A helical phenylalanine, with an isoleucine, a histidine and an aspartate close by, is the landmark of this site on the ATP-binding protein of a Bacteroidales ABC transporter. All structures and binding effects described here are predicted by computation, and none has been measured.

Target sequence: MIQANNLTFGYRGSKHNVFDGLSLRLDESRIYGLLGKNGMGKSTLLYLTAGLLKPQKGSITVNGFDAGRRHPEMLQELYLVPEEYDLPDMSLESYTKIHEDFYPRFSREILRKCLSDFEMPGEVDMKQLSMGQKKKVYMSFALATGCRLLLMDEPTNGLDIPSKAGFRKVVAGNMADGSSLIISTHQVHDIEQLLDHILILDNSRLLLDASTEEVMETYSFGIRQPAEMDDTVLYAEPSVQGNHVITRRREGDGETVINLELLFNAVTSGKLK

Starting minibinder, 77 residues: MSKKNNEKYNKPNVLMLIILVGLEKTFVEKKDPKERKYYMKKLDELIEELEKAADDEDFKKARELQDELLELEGEVK

Computed backbone of the complex, before any changes:
């Protein structure tokens, strides 16, 4: 699906490159969490993937197409939801009429279903919406395109708690078969139930690239009281309920639910492995 | 919300217009050879101007270029 080989990129006028020789491969039919603190290259990687930025060295391909060439066949199968994209002041119907013909699998039925799942009215005048409501509309439109690759940059940022739950419902219920989604976020809790694969980007490097299955096979997540702490604990954070811990999963142990925020903090602090 | 001219446009908005121009080429490819050459040239010029507007963060120019794209879309559809 996506292949980056020795990707080097820096913004004009910047002292430091965002990427210096980044390589990665992302497969189809997956929901990827691209996790990292703000400023660590998450948005830049999405823009390079979409062909909006061109690498100085190396390459990035999407479905065998050089992304920097912006082949229409690649663009018809890719949809980007930028973090700070503000929809124009027009009706949803007018917006849809401009854009729907670009995407061969566009579905007004899916658009209506997504808006309903977000508890939005079926007829929408975008100029009267809050920024959070505009984001729901844009994400609904993204799913309605039926693109094989969806890229969402901080999609839950600025949403209230019910709307974050709505986002998870909308994604789970409306993604096209065989499509992939890359969710870039620093708010890992919002998406932890959706992911098949975890990518942790820090200082422009991939610190973790693992499926959720691989993580659950390797690590156990739990809570230990202070008296239960011992040298088997790889990483811990205190809470009102006790210490949230990561331990290495032992033979015969049951599977535990990933604590994604704890995993992220452990990896980025250098305390895991 | 910004009170500046072009408050609905930021750098991501300009970059998304570049994608839309690329997608517009799918309709232009279906035209007869003379029209195809004319519109492909117009789309390529528009991409160059949008890339410059993105680099310069010239969002007023980007809004003008969006209007130009909408007019062009009406001609090719």
């Amino acid at each position: 699906m996506i292949q980056a080989n020795n990707l080097t990129f820096g913004y004009r006028g910047s002292k430091h490159n965002v990427f210096d020789g980044l390589s990665l491969r992302l497969d189809e039919s997956r929901i990827y969490g691209l996790l990292g603190k703000n400023g660590m290259g998450k948005s830049t990687l999405l823009y390079l993937t979409a062909g909006l930025l061109k690498p100085q060295k190396g390459s990035i391909t999407v479905n065998g197409f050089d992304a920097g060439r912006r082949h229409p066949e690649m663009l018809q199968e890719l949809y980007l939801v930028p973090e700070e994209y503000d929809l124009p002041d027009m009706s949803l119907e007018s917006y849809t009429k401009i854009h729907e013909d670009f995407y061969p699998r566009f579905s007004r039925e899916i658009l209506r279903k997504c808006l309903s799942d977000f508890e939005m009215p079926g007829e929408v005048d975008m100029k009267q919406l809050s920024m959070g409501q505009k984001k729901k509309v844009y994400m609904s439109f993204a799913l309605a395109t039926g693109c094989r690759l969806l890229l969402m940059d901080e999609p839950t940022n600025g949403l209230d708690i019910p709307s974050k739950a709505g986002f998870r419902k909308v994604v789970a219920g409306n993604m096209a078969d065989g499509s992939s989604l890359i969710i870039s976020t620093h708010q890992v809790h919002d998406i932890e139930q959706l992911l098949d694969h975890i990518l942790i980007l820090d200082n422009s490097r991939l610190l973790l690239d693992a499926s959720t299955e691989e993580v659950m096979e390797t690590y156990s997540f739990g809570i230990r009281q202070p008296a239960e702490m011992d040298d088997t604990v790889l990483y811990a954070e205190p809470s009102v309920q006790g210490n949230h811990v990561i331990t290495r999963r032992r033979e015969g142990d049951g599977e535990t639910v990933i604590n994604l925020e704890l995993l992220f903090n452990a990896v980025t602090s250098g305390k895991l492995k | 919300m910004s009170k500046k001219n072009n408050e609905k446009y930021n750098k991501p908005n300009v970059l998304m217009l570049i994608i839309l121009v690329g997608l517009e080429k799918t309709f232009v490819e279906k035209k007869d050879p003379k029209e195809r050459k004319y519109y492909m040239k117009k789309l390529d010029e528009l991409i160059e101007e949008l890339e410059k507007a993105a680099d310069d963060e010239d969002f007023k120019k980007a809004r003008e270029l969006q209007d130009e794209l909408l007019e062009l879309e009406g001609e090719v559809k």

The binder lays its second helix across the site, from the target's Y47 and L52 to that phenylalanine, F102. Each variant is compared with the reference, the best design so far, which is initially the starting sequence. Mutations always refer to the binder.

What happens when G22V and K77Y are made together?

Result. The variant scores below the reference and is dropped. The binder's G22, in helix 2, grazes the target's P72 and L75, while its terminal K77 forms a salt bridge with target D101. Valine may crowd a close approach, and tyrosine cannot supply the positive charge, but the variant has no reliable pose and neither mutation can be singled out.

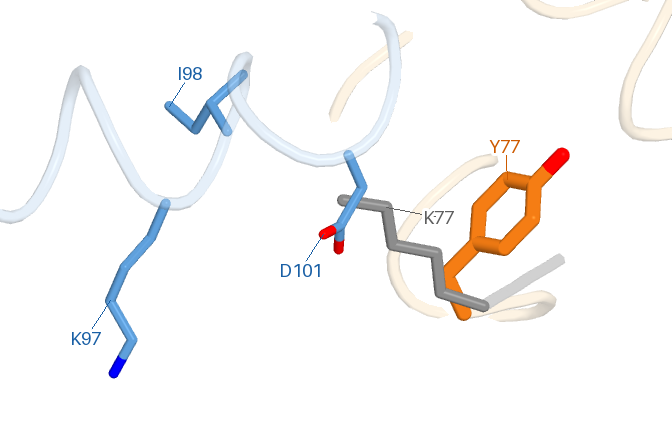
K77Y laid onto the reference pose near target K97, I98 and D101, with the old side chain gray, the new one orange and target residues blue. In every panel, a dashed line is a polar contact in that particular model; the text goes by what most predictions agree on, which may be fewer bonds.

How does F27K, in helix 2, fare?

Result. It is predicted to weaken binding greatly, so phenylalanine stays. The ring rests against the target's D101 and F102, whereas the lysine variant cannot be placed with confidence. This particular reference may depend on that aromatic contact to hold its position.

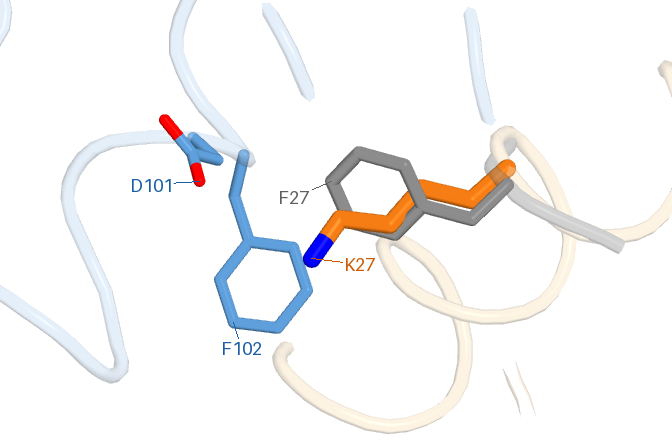
F27K laid onto the reference pose beside target D101 and F102.

What does K25M do on the same helix?

Result. The mutation is computed to be strongly unfavorable and is not kept. The binder's K25 only brushes target P72, and no dependable pose emerges with methionine. So faint a contact does not explain so large a loss.

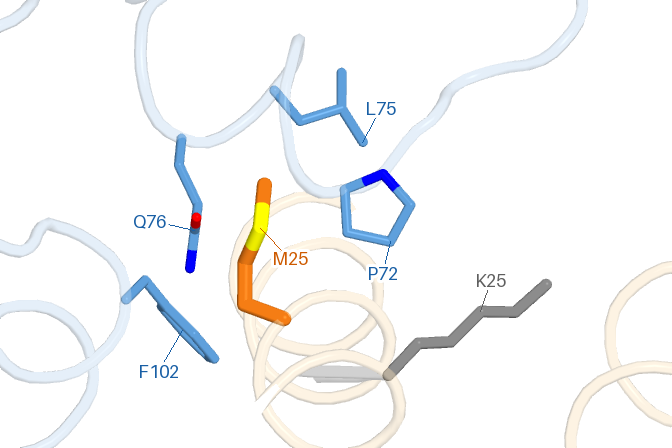
K25M laid onto the reference pose, with target P72, L75, Q76 and F102.

What follows from shortening a helix 2 side chain with V28A?

Result. This variant scores far below the reference, which stands. The binder's V28 has no lasting contact with the target, and the alanine variant's placement is uncertain. The contacts offer no explanation.

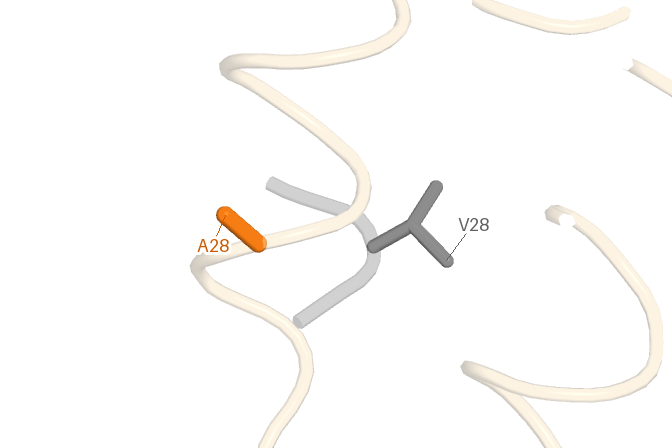
V28A laid onto the reference pose, with no target residue close enough to draw.

How does the design respond to E73I, in helix 4?

Result. E73I is computed to be favorable and enters the reference. The glutamate only skims the target's I98 and F102, while isoleucine packs against F102. A branched hydrocarbon probably suits that ring better than a carboxylate, which prefers water. Elsewhere, binder L70 gains contact with target M90, and binder N10 loses its hydrogen bond to the backbone of target E84.

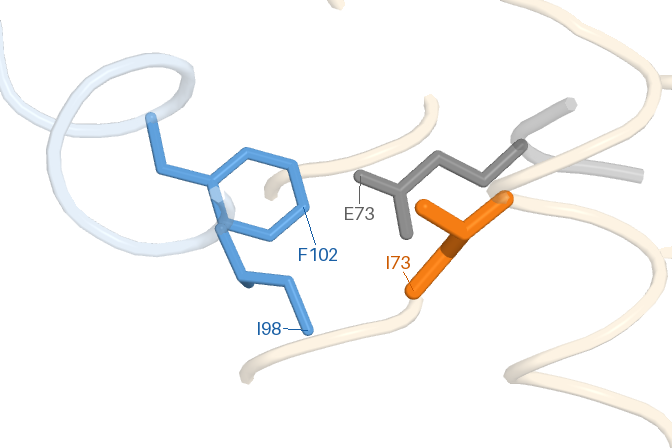
E73I beside target I98 and F102.

What is the effect of Q66T, also in helix 4?

Result. Binding is predicted to weaken, and glutamine is retained. It makes only glancing contact with target P88, and the threonine variant lacks a trustworthy pose. Threonine's lower preference for helices could contribute, though the contacts do not settle the cause.

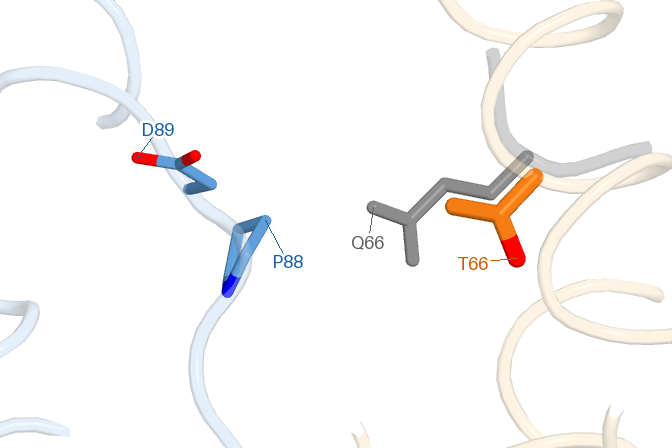
Q66T near target P88 and D89.

What if I18F puts an aromatic ring on helix 2?

Result. The variant scores far below the reference, so isoleucine remains. The binder's I18 lies against target R70, but with phenylalanine no convincing arrangement is found. The larger, more rigid side chain may not fit the available space.

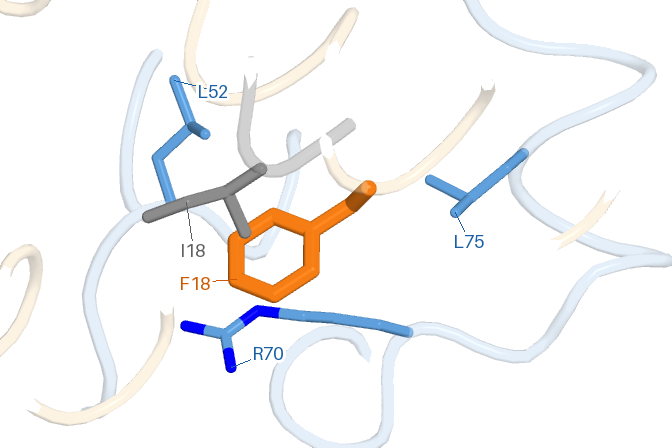
I18F among target L52, R70 and L75.

How does M16K, which adds a charge to helix 2, compare?

Result. It scores about level with the reference and is not adopted. Methionine lies against the target's L80, P82 and Y85; lysine meets the target's P82 and Y138 in a shifted pose. Binder L20 also gains contact with target H99, and binder L70 trades target M90 for I98. The rearrangement may offset the packing that methionine supplied.

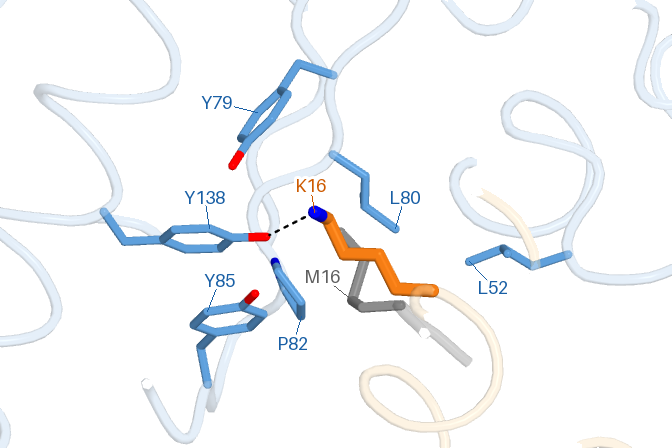
M16K with target L52, Y79, L80, P82, Y85 and Y138.

What comes of K8I, in helix 1?

Result. The mutation is computed to be roughly neutral, leaving the reference unchanged. Although binder K8 pairs with target D89 in the starting design, it has no steady partner in the current reference, and isoleucine finds none either. A hydrogen bond appears from binder N13 to the backbone of target E84, as does a salt bridge from binder D55 to target R12, without a net benefit.

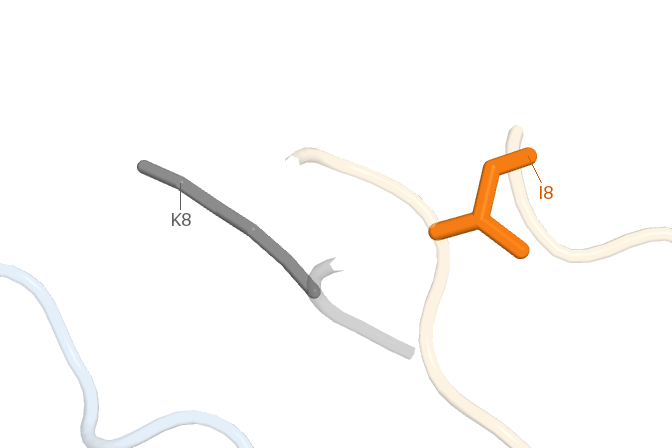
K8I with the old binder laid onto the new pose and no target residue close enough to draw.

Where does R63K, in helix 4, place the design?

Result. Predicted binding is about the same, and arginine stays. It makes marginal contact with target D89, while lysine makes no persistent contact. Exchanging positive side chains at the fringe of the interface presumably disturbs little.

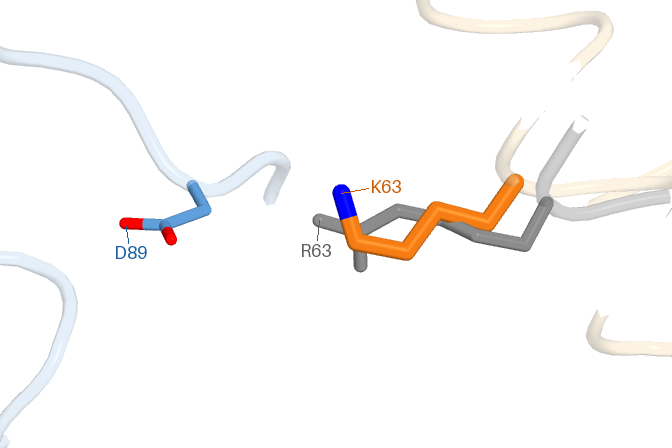
R63K near target D89.

What happens with L15Y, in helix 2?

Result. It is predicted to strengthen binding greatly and is carried forward. In the reference, leucine contacts target L52; tyrosine rests against both L52 and target Y47. Its broad ring probably covers this aromatic and aliphatic patch more fully. The hydrogen bond from binder N10 to the backbone of target E84 also returns, while binder L70 leaves target M90.

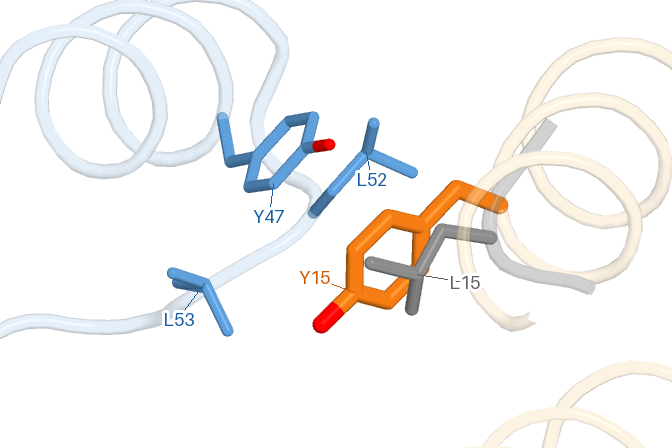
L15Y beside target Y47, L52 and L53.

How does E24L, further along helix 2, perform?

Result. The variant scores above the reference and replaces it. Glutamate hardly reaches target F102, whereas leucine settles against it. As at binder position 73, the likely advantage is nonpolar surface beside the ring in place of a charge.

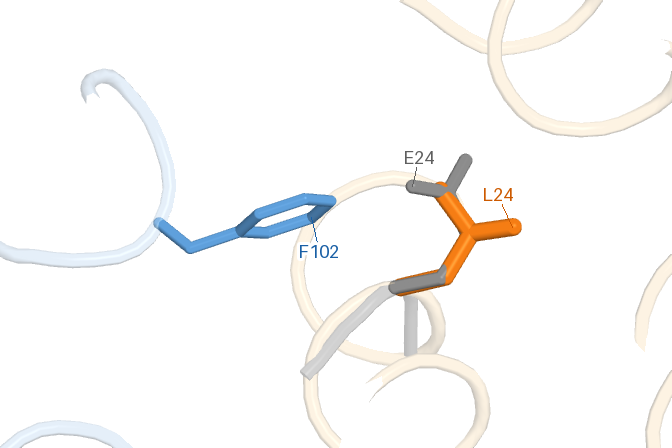
E24L beside target F102.

What does F27K do in the reference that now carries E73I, L15Y and E24L?

Result. This time it scores about even, and phenylalanine is kept. Lysine preserves the packing against target D101 and F102 and adds a hydrogen bond to the D101 backbone, although binder K77 stops packing against that aspartate. The intervening mutations may anchor the binder well enough to make the ring at position 27 dispensable. The cost of a mutation can depend on the rest of the design.

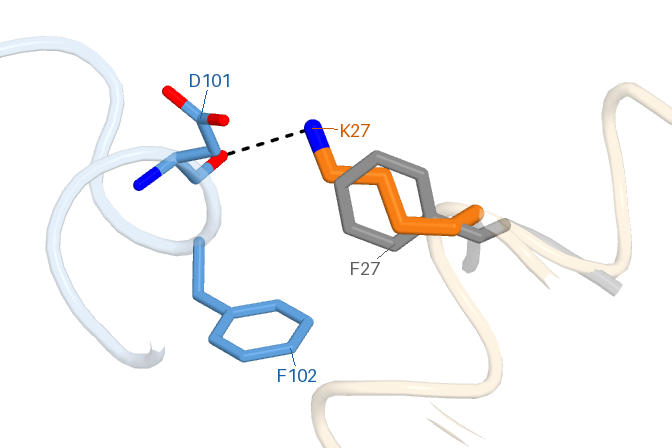
F27K beside target D101 and F102.

What is the combined effect of L20D and T26G, both in helix 2?

Result. The pair is computed to be favorable, and both join the reference. Binder L20 lies against target F102, while aspartate instead forms a hydrogen bond with target H99, a natural partner for a carboxylate. Binder T26 packs against target P72, which glycine scarcely touches. The binder's L70 and I73 both gain contact with target I98, suggesting that helix 4 sits more snugly. Neither mutation is tested alone, so the credit cannot be divided.

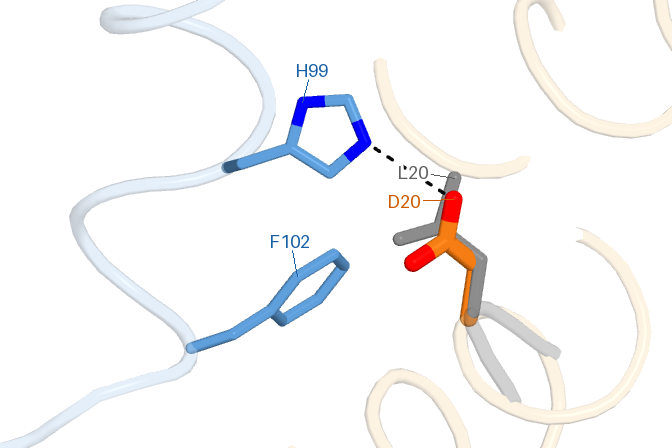
L20D with target H99 and F102.

The best design overall carries L15Y, L20D, E24L, T26G and E73I. It scores far above the start, and its interface is predicted with confidence.

Final sequence: MSKKNNEKYNKPNVYMLIIDVGLLKGFVEKKDPKERKYYMKKLDELIEELEKAADDEDFKKARELQDELLELIGEVK

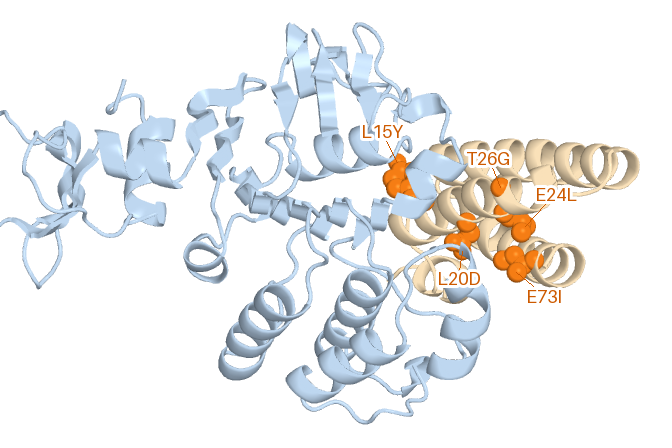
The whole final complex, with the target pale blue, the binder pale orange and side chains that differ from the start as orange spheres.

The predictions favor a binder that surrounds target F102 with nonpolar side chains, here L23, L24, F27 and I73, and covers target I98 with its L70 and I73. At the other end of helix 2, they favor tyrosine at binder position 15 against target Y47 and L52, with the binder's aliphatic I18 and I19 also meeting L52. Binder P12 and M16 cover target P82, though position 16 tolerates lysine with a shift in pose.

Polar side chains in the favored design have specific partners. Binder N10 and N13 hydrogen-bond to the target backbone at E84 and D86, and binder E51 and K77 form salt bridges with target R70 and D101. Aspartate at binder position 20 reaches target H99, with support only in combination with glycine at 26.

In the binder, the predictions argue against glutamate at 24 or 73, phenylalanine at 18, threonine at 66, and G22V combined with K77Y. They also disfavor K25M and V28A in the starting design, despite little or no target contact there, and tolerate lysine at 27 only in a design with added packing elsewhere.